# Designing an antibody Fv against a MarR family regulator

The target is a MarR family transcriptional regulator from Halobacteriales.

Target sequence: MSANSKRSDWDSVESLDWMLSVDDRLLTYFGKHGPGLCPEAAGMLGLHVSFAEKRCETLCDHGFLRKCNTRYHLTDIGQQYLDTDE

Starting Fv, with heavy chain (HC) and light chain (LC) each numbered sequentially: VH: QVQLQESGPGLVKPSETLSVTCTVSGGSVDVPYAFWGWIRQPPGKGLEWIGSIYHRGKTHYNPSLKSRVTISVDTSKNQFSLKLSSVTAADTAVYYCARGEKLLNSAGIIDLTKWLQHWGQGTLVTVSS VL: DIQMTQSPSTLSASVGDSVTITCRASQSIDDDLAWYQQKPGKAPKLLIYKASTLQSGVPSRFSGSGSGTEFTLTISSLQPDDFATYYCQQTDSSLLTFGQGTKLEIK

Computed backbone of the complex, before any changes:
Amino acid sequence: MSANSKRSDWDSVESLDWMLSVDDRLLTYFGKHGPGLCPEAAGMLGLHVSFAEKRCETLCDHGFLRKCNTRYHLTDIGQQYLDTDE
Amino acid sequence: QVQLQESGPGLVKPSETLSVTCTVSGGSVDVPYAFWGWIRQPPGKGLEWIGSIYHRGKTHYNPSLKSRVTISVDTSKNQFSLKLSSVTAADTAVYYCARGEKLLNSAGIIDLTKWLQHWGQGTLVTVSS
Amino acid sequence: DIQMTQSPSTLSASVGDSVTITCRASQSIDDDLAWYQQKPGKAPKLLIYKASTLQSGVPSRFSGSGSGTEFTLTISSLQPDDFATYYCQQTDSSLLTFGQGTKLEIK
């Protein structure tokens, strides 16, 4: 099911070709567990913390996560990403 | 640029299993923004979707074929494959692999595209004794 | 199950003509429709998605319109390269379905 959007919203589209497989795992983690610390996500996923931090910041740069204090929150875009596969 | 190439057996006997493999080059089969589909076209006929597989392994199959179809991914070979069991002459077709991808629009809405941006060249599989 | 019906099945036209191909869905699919072009011996090529959005690299003489259950593909100022078979596809359901095709032939 697509969200409510206008036809003109599709005149300009963005590819997600910057995404790595690990980004899907991080988004899935925050979807399941709610807002959290990146080291906690890294530990649960078996990732090096420094690598996970780089990916979490990249996800923030693209608007999939939002960092509030030290915790990462899914944005509406991040939640839509998760919903499109299920 | 992502390129898709089908490899199939050419000829399969009735009642056996048809197996076609799609090799992905210029990109990875293991990317979270893509899904992978199989479509077939009997000679002189229209397109029929067989099924699709998503990054997390979720599959969707054409209900008319579902009992006979398996789609799988082999990330080590950068391939995804179709198996269709118990074939008959009706399964003679050109088999295409294809890729669709998620897109983000200007309003910040992501749609899981079910349209197919990249297609292989197709491979003919004939079911005959 | 969403059925897609194209009309006409065959269409004859000359270079320079404008033509319209129609696709109907058995239930509302909002604007979730794609159009493909297929030339003999070749794979289909995506032309339009979301009913009216041109895929990158597709000439502007191709246009799509419609929503709900009725959709059109219009090709203005036909070129020799445009004589092909055209398919619509609904993209509303994860169970993909194509129209039966419209063959555009040179008159």

All structures and effects described here are computational predictions of the interface, and none has been measured.

## The heavy-chain loops

The first variant puts threonine in place of HC Ile109, in CDR-H3, and predicted affinity is essentially unchanged. Isoleucine rests against target Ala3 and Ser5, while threonine only grazes Ser5, Trp10 and Gln80, so that packing appears dispensable. The starting design remains the baseline.

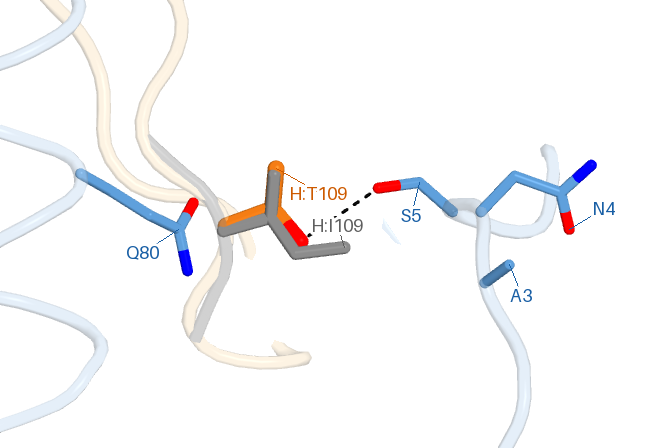
Threonine in place of HC Ile109 near target Ala3, Ser5 and Gln80, with the old side chain gray, the new one orange and target residues blue. Here and below, any dashes link polar atoms that lie close in one sampled model; a bond that most other predictions lack is treated as absent in the text.

Phenylalanine in place of HC Tyr33, with arginine in place of HC Lys114, is predicted to improve binding and becomes the baseline. In CDR-H1, either ring lies against target Leu16 and Asp17. In CDR-H3, where lysine had no steady partner, arginine forms a salt bridge with target Asp85 and hydrogen-bonds to its backbone. That is a plausible source of the gain, although neither substitution is tested alone.

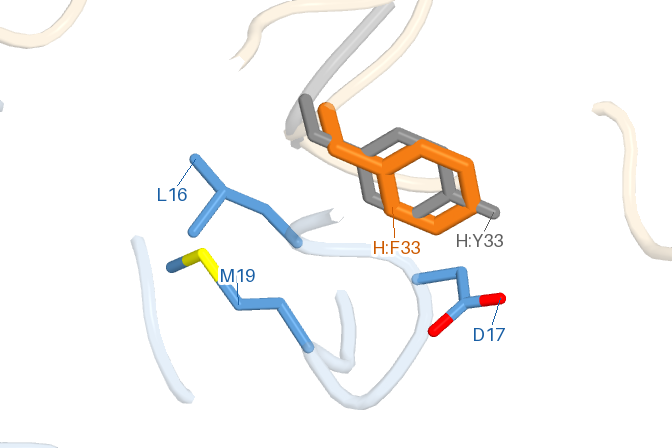
Phenylalanine in place of HC Tyr33, beside target Leu16, Asp17 and Met19.

The next variant has histidine in place of HC Tyr54, glutamine in place of HC Glu101, aspartate in place of HC Ser106 and glutamate in place of LC Asp31. It is predicted to destabilize the complex severely. Asp106 keeps the backbone pairing with target Asp9 and Ser12, but loses serine's additional hydrogen bond and brings negative charge to an acidic loop. The other three positions change their contacts little, so Asp106 is the likeliest culprit.

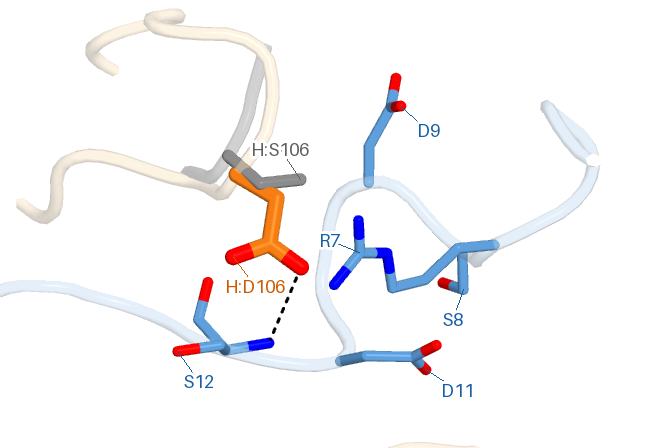
Aspartate in place of HC Ser106, with target Asp9, Asp11 and Ser12.

Four HC substitutions come together: asparagine in place of Phe33, tyrosine in place of His60, valine in place of Asn105 and threonine in place of Gly108. Predicted affinity is lower. Asn33, Tyr60 and Thr108 each add a hydrogen bond, but Val105 gives up asparagine's bond to target Ser5 and its close fit against Asp9 and Trp10. Neighboring HC Ser106 loses its bonds to target Asp9 and Ser12, which may outweigh the additions.

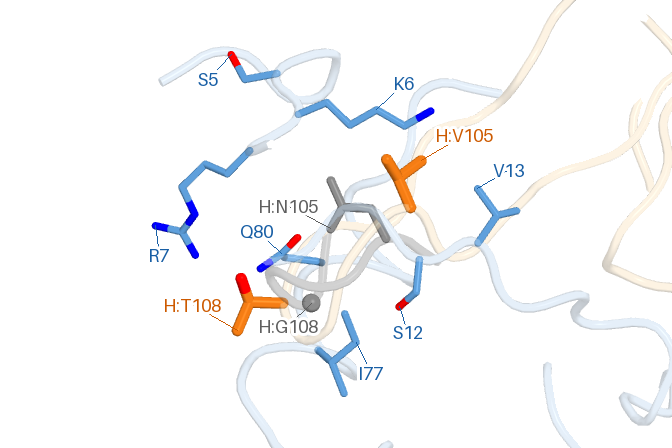
Valine in place of HC Asn105 and threonine in place of HC Gly108, with target Ser5, Ser12, Val13, Ile77 and Gln80.

Phenylalanine in place of HC Leu104, histidine in place of HC Gly108, methionine in place of HC Ile110 and aspartate in place of LC Tyr49 give a large predicted loss. The new CDR-H3 side chains touch more of the target: Phe104 reaches Leu16 and Ile77, His108 meets Ile77, and Met110 adds Gln80 and Thr84. However, HC Tyr54 and His60 let go of target Glu86. The bulkier loop may unsettle the rest of the interface.

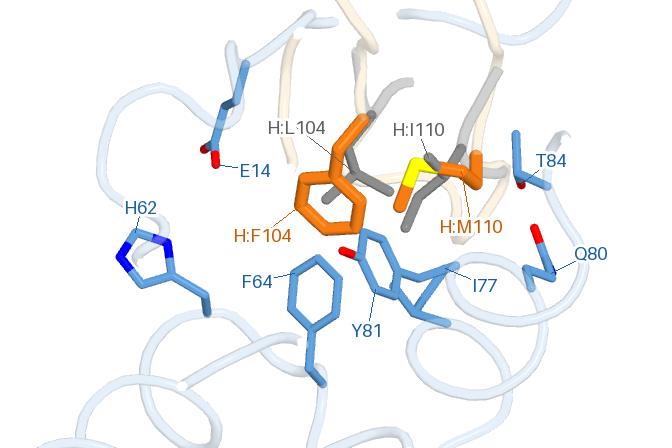
Methionine in place of HC Ile110 and phenylalanine in place of HC Leu104, among target Glu14, Phe64, Ile77, Gln80 and Tyr81.

## The light chain around CDR-L2

Aspartate in place of both LC Tyr49 and LC Ser52 is computed to be unfavorable. Asp52 turns a glancing contact with target Arg7 into a salt bridge, but Asp49 finds no partner, and HC Arg114 loses its bridge to target Asp85. Extra negative charge may be a poor match for this largely acidic target.

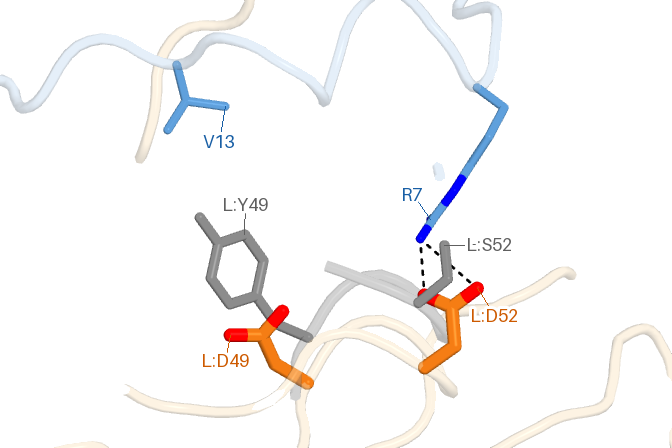
Aspartates in place of LC Ser52 and Tyr49, with target Arg7 and Val13.

With serine in place of LC Thr53, predicted affinity is higher, and this variant becomes the baseline. Threonine only brushes target Trp10, whereas serine hydrogen-bonds to its backbone. LC Tyr49 gains a bond to that backbone too, and HC Lys102 and Gly108 gain bonds to target Thr84 and Gln80. Removing a methyl group may let the surfaces settle closer.

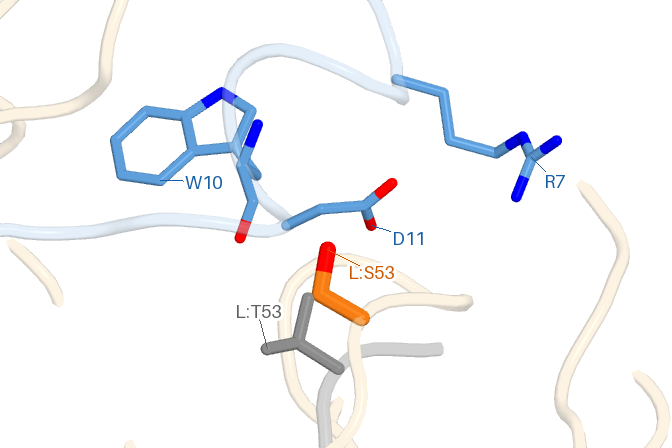
Serine in place of LC Thr53, near target Arg7, Trp10 and Asp11.

## CDR-H1 and the target's acidic loops

Another HC variant carries leucine in place of Asp30, methionine in place of Val31, histidine in place of Phe33 and lysine in place of Asp111. It is predicted to stabilize the complex and takes over as the baseline. His33 preserves the ring's packing on target Leu16 and Asp17 while hydrogen-bonding to both, and HC Arg99 gains a salt bridge with Asp17. Leu30 and Met31 make only faint contact, and Lys111 lies against target Trp10 as aspartate did. The new bonds and the less negative charge could both contribute.

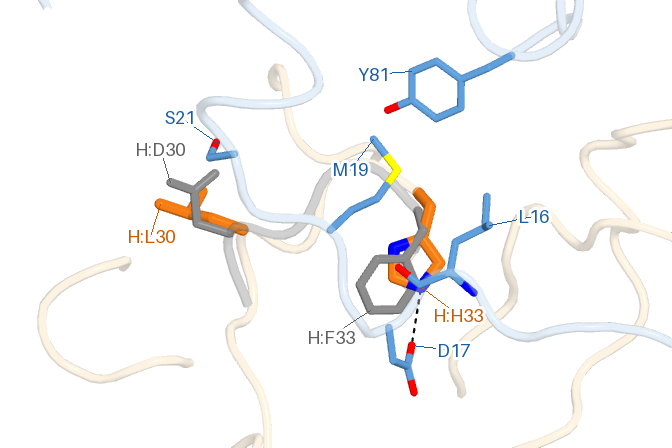
Histidine in place of HC Phe33 and leucine in place of HC Asp30, with target Leu16, Asp17, Met19 and Ser21.

Tyrosine in place of HC Asn105, with lysine in place of LC Ser94, is predicted to impair binding sharply. Lys94 in CDR-L3 gains a salt bridge with target Asp85, but position 105 leaves target Asp9 and Trp10 for Glu14, Leu16 and Phe64. The Fv shifts, breaking hydrogen bonds from HC Arg56, Lys58 and Lys102. The large ring may not fit the original arrangement.

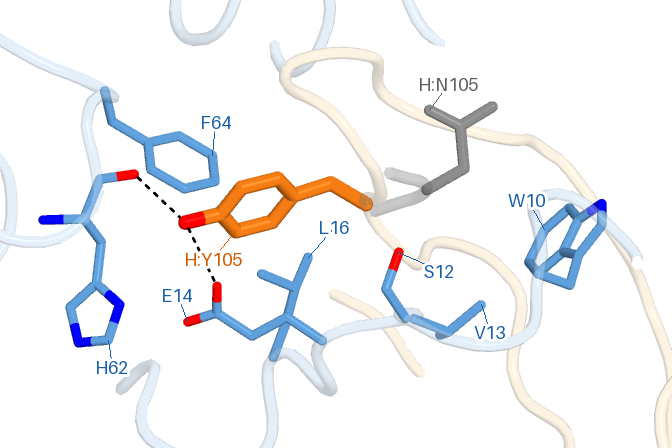
Tyrosine in place of HC Asn105, with target Trp10, Glu14, Leu16 and Phe64.

Histidine in place of the framework residue LC Tyr49 makes little predicted difference, so the baseline keeps tyrosine. Histidine loses the packing on target Trp10 but retains the hydrogen bond to its backbone, suggesting that the bond matters more.

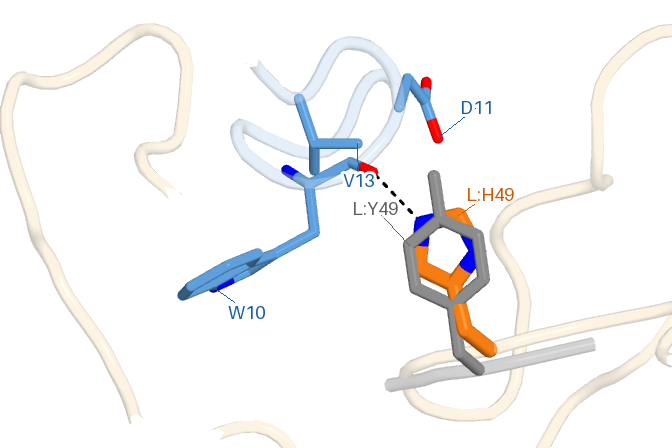
Histidine in place of LC Tyr49, beside target Trp10, Asp11 and Val13.

Phenylalanine in place of HC His33 and aspartate in place of HC Tyr54 are computed to be strongly unfavorable. Phe33 cannot make histidine's hydrogen bonds and moves from target Leu16 and Asp17 to Tyr81. In CDR-H2, Asp54 loses tyrosine's packing on target Glu86, perhaps through charge repulsion. Phe33 served in earlier baselines, so it is unlikely to explain the whole loss.

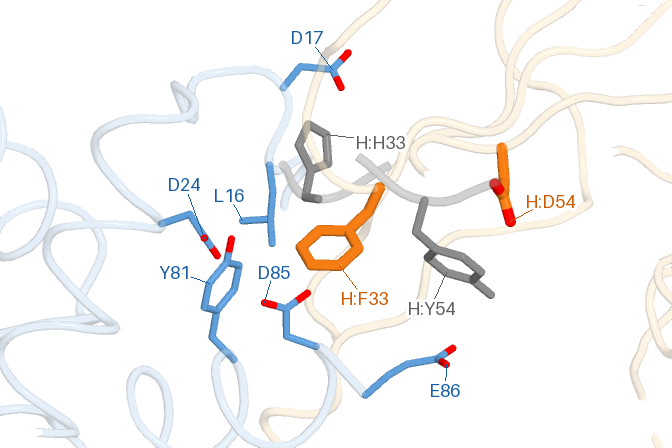
Phenylalanine in place of HC His33 and aspartate in place of HC Tyr54, with target Leu16, Asp17, Tyr81 and Glu86.

## CDR-H3 and CDR-H2

Histidine in place of HC Leu103, on its own, brings a large predicted loss. It still touches target Val13 and adds Ser15, but HC Lys58, Lys102 and Ser106 each lose a hydrogen bond. A polar ring probably suits the nonpolar valine less well than leucine does, and may displace the loop.

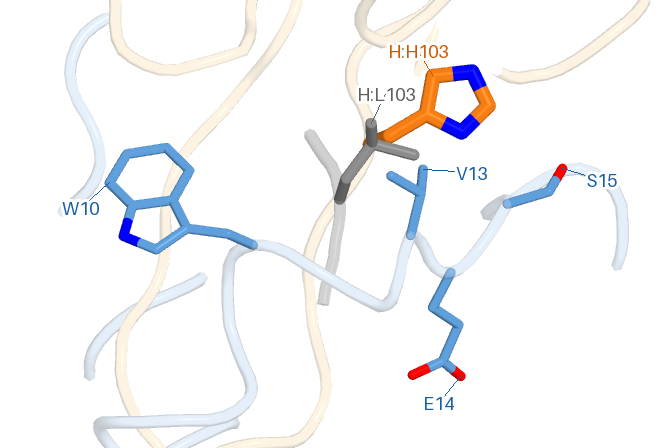
Histidine in place of HC Leu103, near target Val13, Glu14 and Ser15.

Predicted affinity falls with asparagine in place of HC His33, valine in place of HC Lys58, arginine in place of HC Asn105 and asparagine in place of LC Tyr49. Arg105 forms a salt bridge with target Glu14 but leaves Asp9 and Trp10, and the Fv shifts, as it did with tyrosine here. Asn33, Val58 and Asn49 lose backbone hydrogen bonds to target Leu16, Glu86 and Trp10, respectively. Any of these could contribute.

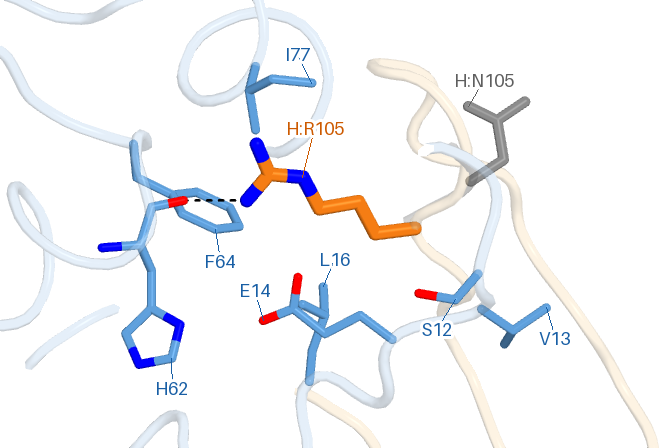
Arginine in place of HC Asn105, with target Glu14, His62 and Ile77.

Aspartate in place of HC Tyr54 and tyrosine in place of HC His60 are predicted to destabilize the complex. Both original residues rest on target Glu86, and His60 also bonds to its backbone. Asp54 makes no lasting contact, Tyr60 only skims Glu86, and HC Arg56 loses target Asp24 and Thr28. The hold of CDR-H2 appears to loosen as a whole.

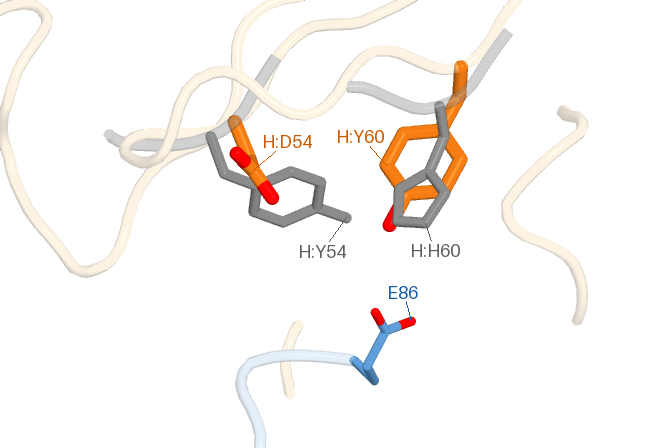
Tyrosine in place of HC His60 and aspartate in place of HC Tyr54, beside target Glu86.

Threonine in place of HC Ile109, now with tryptophan in place of HC Lys111, gives much lower predicted affinity. Trp111 keeps target Trp10 and adds Ala3, but hydrogen bonds from HC Lys58, HC Lys102 and LC Tyr49 disappear. Since Thr109 alone was neutral in the starting design, tryptophan's bulk or the lost positive charge is the likelier cause.

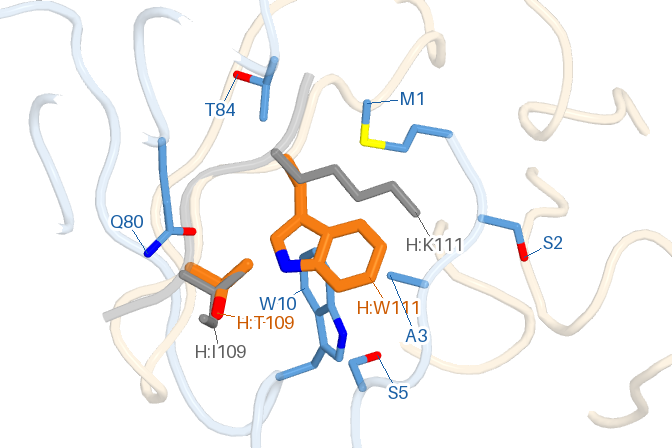
Tryptophan in place of HC Lys111 and threonine in place of HC Ile109, with target Ala3, Ser5, Trp10 and Gln80.

## What this target wants

The best design carries HC Leu30, Met31, His33, Lys111 and Arg114, plus LC Ser53. Its predicted binding is far better than the starting design's, and its interface is modelled with confidence.

Final sequence: VH: QVQLQESGPGLVKPSETLSVTCTVSGGSVLMPHAFWGWIRQPPGKGLEWIGSIYHRGKTHYNPSLKSRVTISVDTSKNQFSLKLSSVTAADTAVYYCARGEKLLNSAGIIKLTRWLQHWGQGTLVTVSS VL: DIQMTQSPSTLSASVGDSVTITCRASQSIDDDLAWYQQKPGKAPKLLIYKASSLQSGVPSRFSGSGSGTEFTLTISSLQPDDFATYYCQQTDSSLLTFGQGTKLEIK

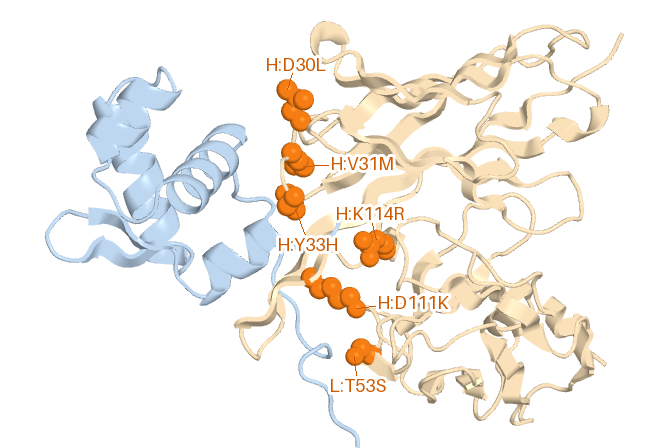
The final complex, with the target pale blue, the binder pale orange and side chains that differ from the start as orange spheres.

The predictions favor a CDR-H3 with nonpolar HC Leu103 against target Val13, compact, neutral HC Asn105 and Ser106 along the Asp9 to Ser12 loop, and HC Ile110 against target Phe64, Ile77 and Tyr81. Near target Trp10 and Asp11, they favor a small hydroxyl side chain at LC 53 and a hydrogen-bonding ring at LC 49.

The target's acidic residues are best met by positive or polar partners: HC His33 and Arg99 at Asp17, HC Arg56 at Asp24, HC Arg114 at Asp85, and HC Tyr54, Lys58 and His60 around Glu86. Only the preferences at HC 103 and LC 53 are isolated by single substitutions that change the predicted outcome.

The predictions argue against adding acids at HC 54, HC 106 or LC 49, and against extra bulk in CDR-H3. A new contact seldom seems to pay when it costs established hydrogen bonds.